# Mutations in a minibinder against a Micrococcales deacetylase

The target was N-acetyl-1-D-myo-inositol-2-amino-2-deoxy-alpha-D-glucopyranoside deacetylase from Micrococcales.

Target sequence: MTGGLLAVHAHPDDESLATGALLATWAAAGRPVTVVTCTRGERGEVIGARLAHLEGDGPALAEHRDHELGRALAALGVRDRGYLDTVPGGTERRFEDSGMEWLGTGRAGLPDEVPEGAFVAVGLEEAAERLARVIRSRRPDVVVTYEPDGGYGHPDHVRTHEVTQWAVDFAASRSDETSPAHAVPVVLWSVQGRLALRRGLRALGDDAVVAALGSLHADLELPDPAGELPSVAVPDDEIDVEVDVLPVRDRLLDALRAHATQVQAIRAVDGDRGLVACYALSNRVLAPVLPTEAYRRGPGGSGTDVVWPAGVRPVT

Starting binder sequence: SLEAIKEKYPDYAGVANYIMYQVERSNHPFEENRLRLEAEMERNKGEPRFVAFLRDMLEEVRRYYESR

Predicted structure:
């Protein structure tokens, strides 16, 4: 199908947190949307006492998060989804959540320190060819994933970025037994404008946010809006595409609510200039939903013109 | 040269461009890039043609740093 969007993410919840407004906007325009998830999130933390027993039980957590992912994608209007390890073209095996480890100053993760079955240990040629098969069959106009440093440095995010960039190139240069080569017109990297993010972080202390949280207020922590920003924060003039969040905010918040083991304290916020909603992850630190989702163009796209759906704006 | 590698491995030409793009933009020392490419060779040891490509790319990366 042409005119489509393919999003590639590491764990169940990333698709909503990083690209939820883009996904919902594309789906609302009646265009094809595909989401590929690289792992099942087996090593994730779990919010809440009722489901706490799932934490540390990889198979059980994976099964539960699969249901959450299905409900989240349905809320966004996305029906075409799958895990990268279910794509034909390699040995039969599962790509598991690699976990996050701090390995010290200047150290990359080494394979012998990585759990058996971990996604980061899968060779890029195999993983990228599996994803390239999806690209060739779906023939998307736009492929979206993380920027090169994975947004927040999680090893699975960095690996997902690498797999996606190579897969775009493989899909453009190779055919397979069912599909001819496909040159993806546009590659997008999920980013946040540095000034927009700081404005959103400051806004978490506004009266409108305190009022929206009500009884949840006392147990949540505010981030330092002047603190160090993660790699996902880029200079605002490097943003190439923006997506309005407000028109699809209700769908986005429903998707976040579906990820109940991962996201809590979800509230719409009206009348604030810095954010349109807030939420917290397992760490209980408030985070903003910014008024726009932002994207940079990555290399590897053919540059063929794309017709952007209403609510998606090229900024150049 | 990069062009010779791309002619030898036309289905990896985009990957070759991307590897050099990342090397040129990252400001990592050569040794860090070498270690990353060598680790990837090990992860792909069941794909000998791809390993040969990565080995050729490591030499191209070395030439890039020597010419700076």
């Amino acid at each position: 199908m042409t005119g489509g969007l393919l999003a590639v993410h590491a764990h169940p919840d990333d698709e909503s947190l990083a690209t939820g407004a883009l996904l919902a906007t594309w789906a609302a325009a009646g265009r094809p949307v595909t989401v590929v998830t690289c792992t099942r999130g087996e090593r994730g933390e779990v919010i809440g006492a009722r489901l706490a027993h799932l934490e540390g039980d990889g198979p059980a957590l994976a099964e539960h998060r699969d249901h959450e992912l299905g409900r989240a994608l349905a809320a966004l209007g996305v029906r075409d989804r799958g895990y990268l390890d279910t794509v034909p073209g390699g040995t039969e095996r599962r790509f598991e959540d690699s976990g996050m480890e701090w390995l010290g100053t200047g150290r990359a993760g080494l394979p012998d320190e990585v759990p058996e079955g971990a996604f980061v240990a899968v060779g890029l040629e195999e993983a990228a060819e599996r994803l390239a098969r999806v690209i060739r069959s779906r023939r998307p106009d736009v492929v979206v994933t993380y920027e090169p440093d994975g947004g927040y440095g999680h090893p699975d995010h960095v690996r997902t970025h690498e797999v996606t960039q190579w897969a775009v190139d493989f899909a453009a240069s190779r055919s397979d037994e069912t599909s001819p080569a496909h040159a993806v017109p546009v590659v997008l990297w999920s980013v946040q404008g540095r000034l927009a993010l700081r404005r959103g972080l400051r806004a978490l202390g506004d009266d409108a946010v305190v009022a929206a949280l009500g009884s949840l207020h006392a147990d949540l922590e505010l981030p330092d809006p002047a603190g160090e920003l993660p790699s996902v924060a880029v200079p605002d003039d490097e943003i190439d595409v923006e997506v309005d969040v407000l028109p699809v905010r209700d769908r986005l918040l429903d998707a976040l609510r579906a990820h109940a083991t991962q996201v809590q304290a979800i509230r719409a916020v009206d009348g604030d200039r810095g954010l349109v909603a807030c939420y917290a992850l397992s760490n209980r630190v408030l985070a903003p939903v910014l008024p726009t989702e932002a994207y940079r163009r990555g290399p590897g796209g053919s540059g063929t013109d794309v017709v952007w759906p209403a609510g998606v704006r090229p900024v150049t | 040269s990069l062009e010779a590698i791309k002619e030898k491995y036309p289905d990896y030409a985009g990957v070759a461009n991307y590897i050099m793009y990342q090397v040129e933009r990252s400001n990592h020392p050569f040794e860090e890039n070498r270690l990353r490419l060598e680790a990837e060779m090990e992860r792909n040891k069941g794909e000998p043609r791809f390993v040969a490509f990565l080995r050729d790319m490591l030499e191209e990366v070395r030439r890039y740093y020597e010419s700076r």

All structures and outcomes described here were predicted by computation, and none was measured in an experiment.

## Gln22Met

The Gln22Met variant was predicted to bind more strongly than the starting design, the first baseline. In the binder's second helix, Gln22 had only grazed target Pro148 and His161. Methionine settled against Pro148, and binder Tyr18 gained a contact with target Trp166. A flexible, nonpolar side chain probably suited the proline ring better than an amide did. This variant became the baseline.

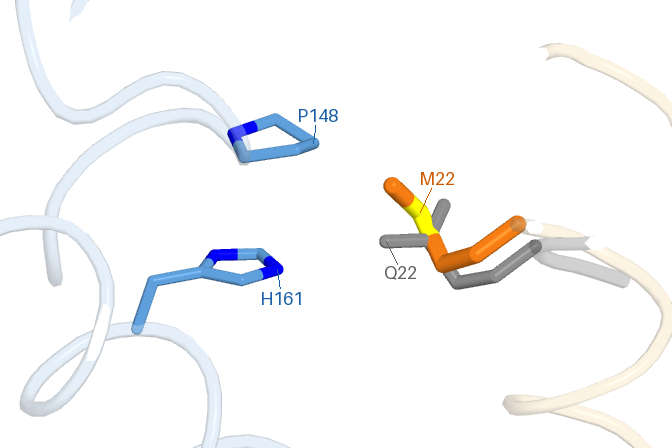
Gln22Met beside target Pro148 and His161, with the old side chain in gray, the new one in orange and target residues in blue. Dashes in these pictures mark polar contacts in a single prediction; the text counts only contacts that most of the models share.

## Glu40Ile

Glu40Ile was predicted to strongly disfavor complex formation. From the binder's third helix, Glu40 had rested against target Leu124, hydrogen-bonded to its backbone and formed a salt bridge with target Arg159. Isoleucine could supply neither polar interaction, a likely cause of the drop, although the variant could not be placed reliably on the target. Glutamate was kept.

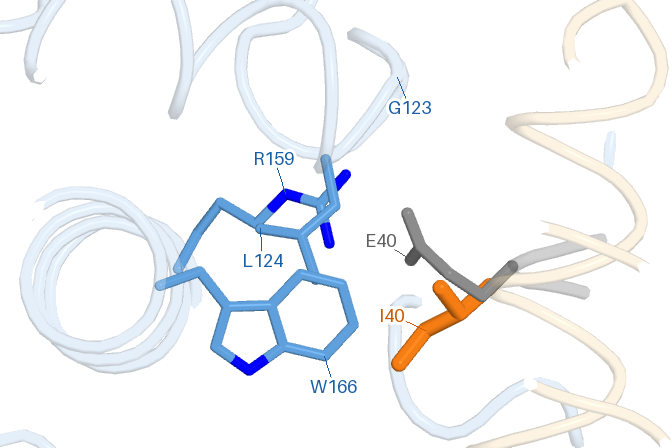
Glu40Ile with target Gly123, Leu124, Arg159 and Trp166.

## Asn44Tyr

With Asn44Tyr, predicted affinity fell sharply. One helical turn beyond Glu40, binder Asn44 had lain against target Gly123 and hydrogen-bonded to the backbone of target Glu125. The tyrosine variant gave no trustworthy bound structure. My reading was that a short amide fitted this close approach to the target's main chain, whereas an aromatic ring was too bulky. The baseline stood.

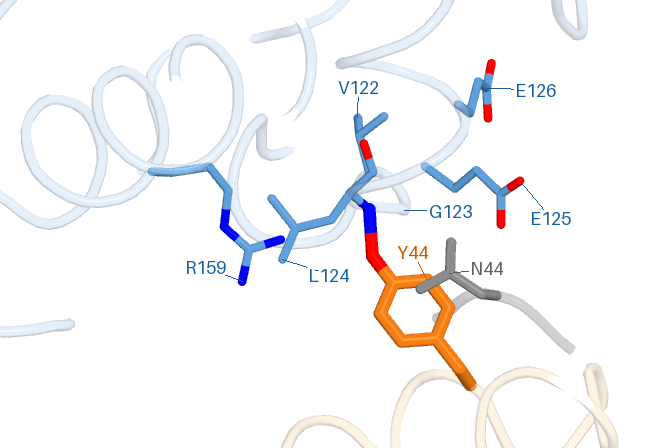
Asn44Tyr with target residues Val122 through Glu126, and Arg159.

## Met22Ser and Asn44Lys

Together, Met22Ser and Asn44Lys were predicted to weaken binding greatly. The binding geometry became uncertain, leaving only the old contacts to reason from. Serine offered less nonpolar surface for target Pro148, while lysine was perhaps too long to reproduce the asparagine's hydrogen bond to the target backbone. Either mutation could have been responsible, and neither was retained.

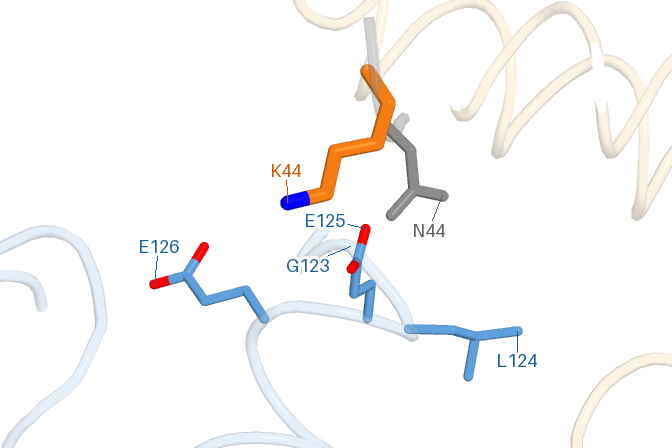
Asn44Lys with target Gly123, Leu124, Glu125 and Glu126.

## Gly14Gln

The modelling suggested that Gly14Gln severely hindered recognition of the target. Gly14, in the binder's second helix, had scarcely reached target Asp169. Glutamine lay against that residue and made a backbone hydrogen bond with it, and binder Val15 also gained contact there. These added contacts did not explain the loss. Glycine stayed.

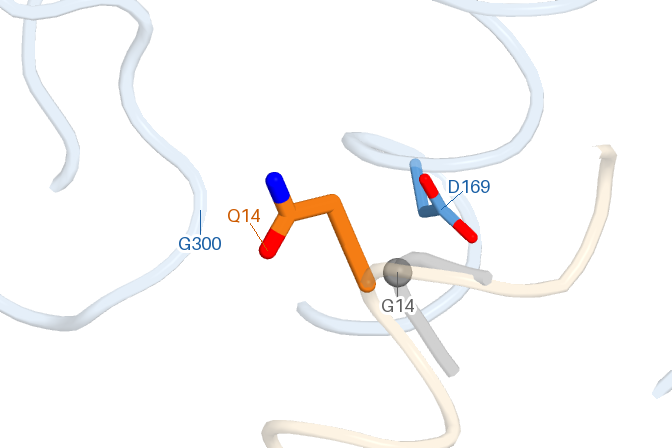
Gly14Gln with target Asp169 and Gly300.

## Asn27Gly and Tyr65Phe

For Asn27Gly with Tyr65Phe, the computed verdict was improved binding. Binder position 27 lay in a loop and position 65 in the fourth helix, and neither touched the target consistently before or after mutation. Elsewhere, binder Arg43 came to rest against target Arg159. Glycine may have eased a turn, or phenylalanine may have suited the binder's own fold, but their contributions could not be separated. Both entered the baseline.

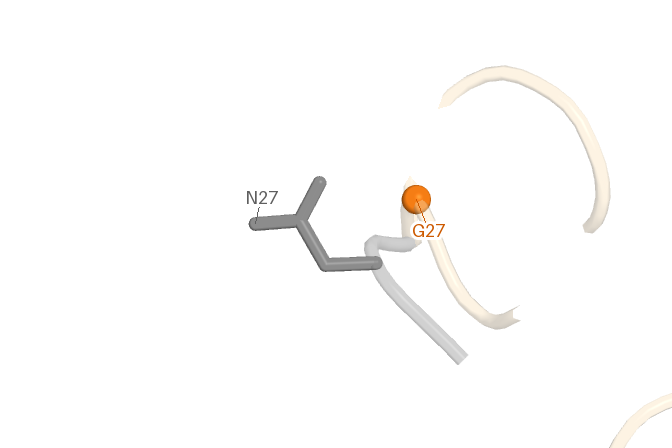
Asn27Gly, with no target residue near enough to be drawn.

## Arg43Asp

The Arg43Asp variant was predicted to bind far more weakly than the baseline. Arg43, in the binder's third helix, had leaned on target Ala121 and Arg159, despite sharing the latter's positive charge. Aspartate formed a salt bridge with Arg159 but gave up both packing contacts. The arginine's reach and surface apparently mattered more than matching the charges, and it was kept.

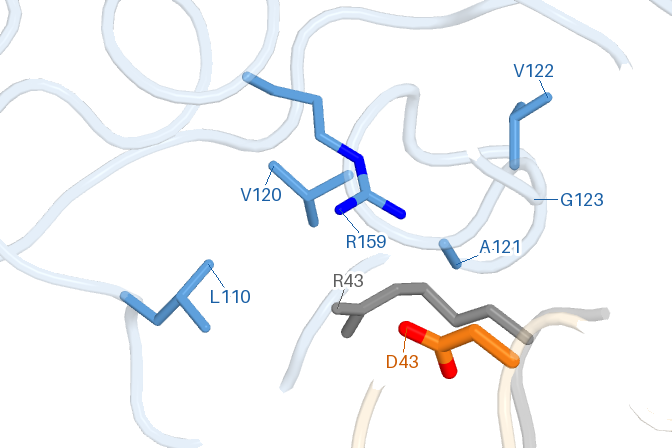
Arg43Asp amid target residues including Val120, Ala121 and Arg159.

## His28Leu

His28Leu was expected to leave complex formation essentially unaffected. The histidine, in a binder loop, had only brushed target Arg107, and leucine made no lasting contact. So marginal an interaction probably contributed little. The mutation was not carried forward.

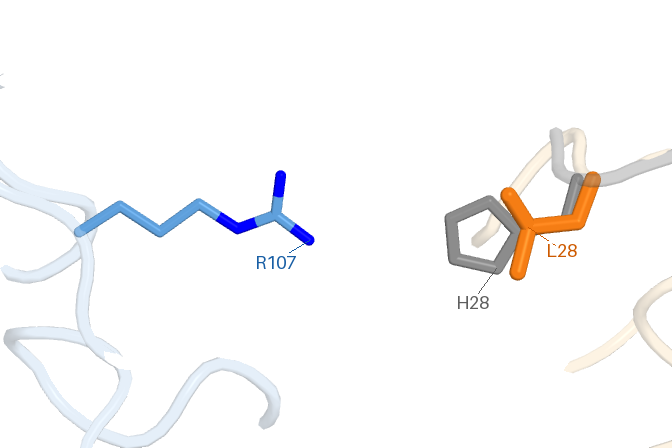
His28Leu with target Arg107.

## Glu40Ile again

When Glu40Ile was made in the baseline carrying Gly27 and Phe65, predicted affinity again dropped steeply. As before, no dependable complex emerged. The intervening mutations had apparently not relieved the need for the glutamate's bonds to target Leu124 and Arg159, and the baseline was unchanged.

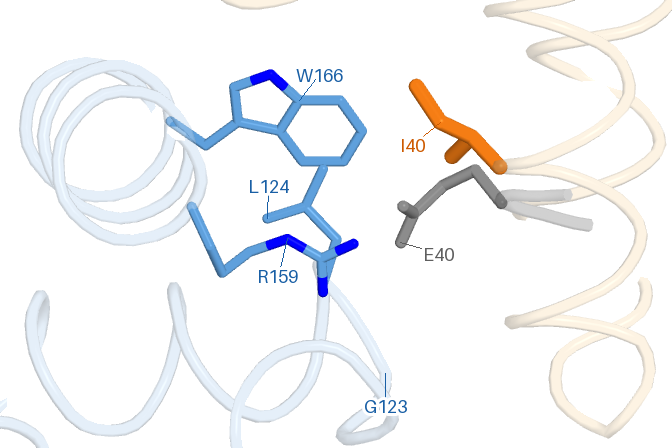
Glu40Ile shown with target Gly123, Leu124, Arg159 and Trp166.

## Glu40Arg

Glu40Arg was predicted to weaken binding drastically. This variant also lacked a reliable placement. In the old geometry, arginine would have faced target Arg159 with a like charge and could not have replaced the carboxylate as a hydrogen-bond acceptor for the Leu124 backbone. Being long and polar seemed insufficient, and the variant was set aside.

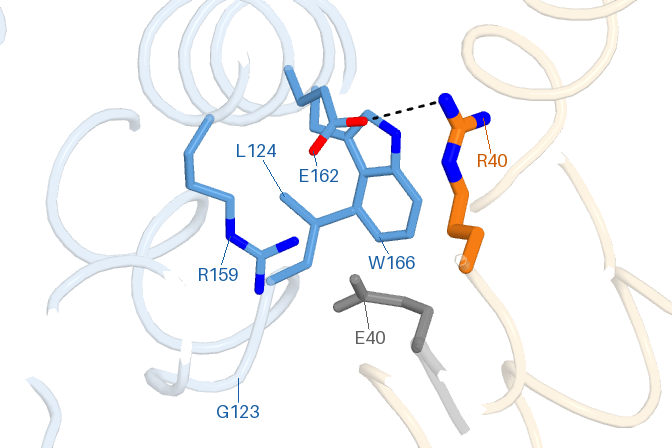
Glu40Arg with target Gly123, Leu124, Arg159, Glu162 and Trp166.

## Tyr21Glu and Glu32Ser

The calculations suggested that Tyr21Glu with Glu32Ser hindered recognition. In the binder's second helix, Tyr21 had rested on target Trp189 and Pro299, whose rings offered a natural partner for an aromatic side chain. Glutamate merely skimmed the proline. In the third helix, serine removed the salt bridge from binder Glu32 to target Arg107. Either loss could have mattered, and neither mutation was kept.

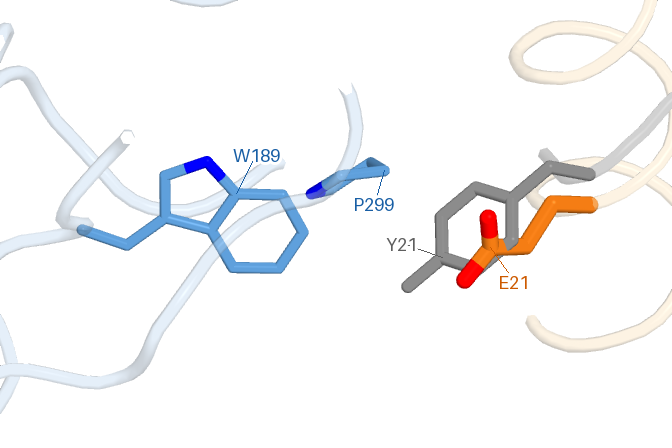
Tyr21Glu with target Trp189 and Pro299.

## Phe50Ala

The computed verdict on Phe50Ala was greatly improved binding. Phe50, in the binder's fourth helix, had contacted target Glu125 and Trp166, and alanine retained only Glu125. Meanwhile, target Arg174 gained packing from binder Asp11 and a hydrogen bond from binder Tyr12, although it also came near the like charge of binder Arg49. Removing the ring may have let the binder seat more favorably.

Binder Arg36 also ceased to lie near target Arg107, but that had happened with Arg43Asp, His28Leu and the Tyr21Glu pair too, so relief of this repulsion was a poor explanation. Phe50Ala joined the baseline.

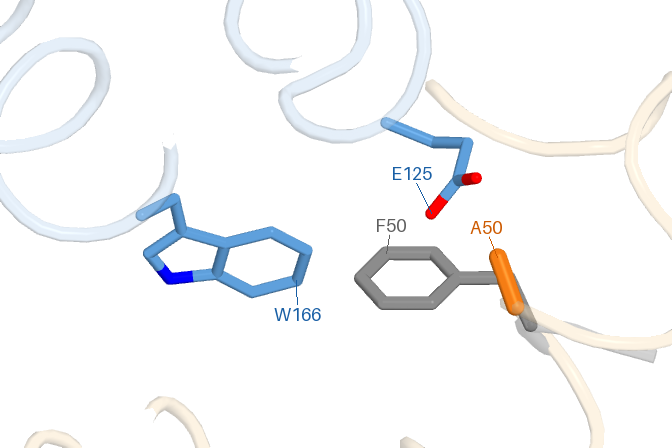
Phe50Ala with target Glu125 and Trp166.

## Asp11Ser and Glu40Leu

The variant combining Asp11Ser and Glu40Leu had far weaker predicted binding than the baseline. Asp11, in the binder's second helix, had made a salt bridge with target Arg174 and a backbone hydrogen bond with Ser173. Serine made only glancing contacts there, while Leu40 hardly reached target Leu124 and Glu162. Binder Tyr12 lost its bond to Arg174, and a new salt bridge from binder Arg43 to target Glu162 evidently did not compensate. With two acidic groups removed together, the cost of Asp11Ser alone remained unknown. The baseline stood.

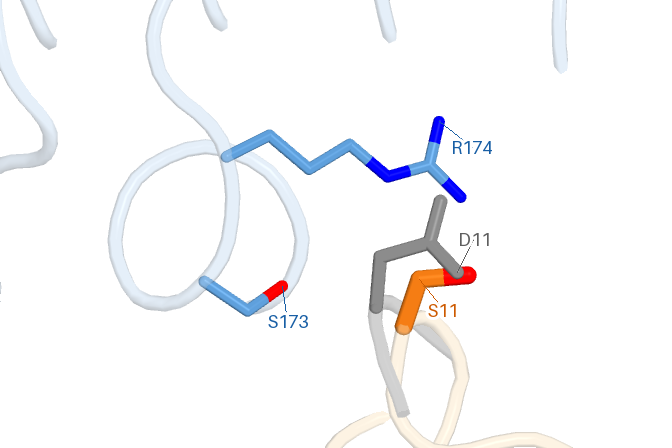
Asp11Ser with target Ser173 and Arg174.

## Glu40Phe

As modelled, Glu40Phe heavily disfavored complex formation. The ring lay against target Leu124, Glu162 and Trp166, but the glutamate's hydrogen bond and salt bridge were gone. Contacts shifted along the binder's second helix as well: Tyr21 gained a hydrogen bond to target Arg296, for example, while Tyr12, Val15 and Tyr18 lost interactions with target Arg174, Phe170 and Trp166, respectively. The missing carboxylate was the simplest explanation common to every replacement at position 40. The mutation was not adopted.

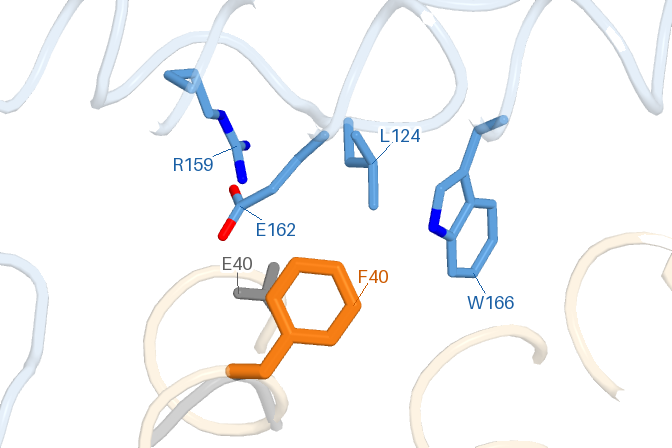
Glu40Phe with target Leu124, Arg159, Glu162 and Trp166, the old binder overlaid on the new pose.

## The final design and the target's preferences

The best design carried Gln22Met, Asn27Gly, Phe50Ala and Tyr65Phe. It was predicted to bind far better than the start, and its interface was modelled with confidence.

Final binder sequence: SLEAIKEKYPDYAGVANYIMYMVERSGHPFEENRLRLEAEMERNKGEPRAVAFLRDMLEEVRRYFESR

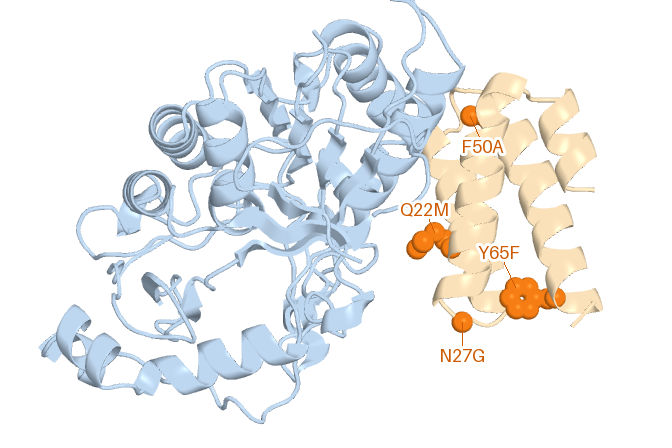
The whole final complex, with the target in pale blue, the binder in pale orange and side chains that differ from the start as orange spheres.

The predictions most consistently favored glutamate at binder position 40, where it engaged both target Arg159 and the Leu124 backbone. Nearby, they favored a long arginine at 43 and a compact amide at 44.

Along the binder's second helix, the preferred design presented aromatic or nonpolar side chains to the target's rings: Tyr12 to Phe170, Val15 and Tyr18 to Trp166, Tyr21 to Trp189 and Pro299, and Met22 to Pro148. Binder Asp11 supplied an acidic partner for target Arg174. Among these, only position 22 was tested alone.

The predictions also favored small residues at binder positions 14 and 50, and Gly27 with Phe65 as a pair. They argued against hydrophobic or positive residues at 40, aspartate at 43, large side chains at 44 and glutamine at 14, even where a substitution offered a new contact.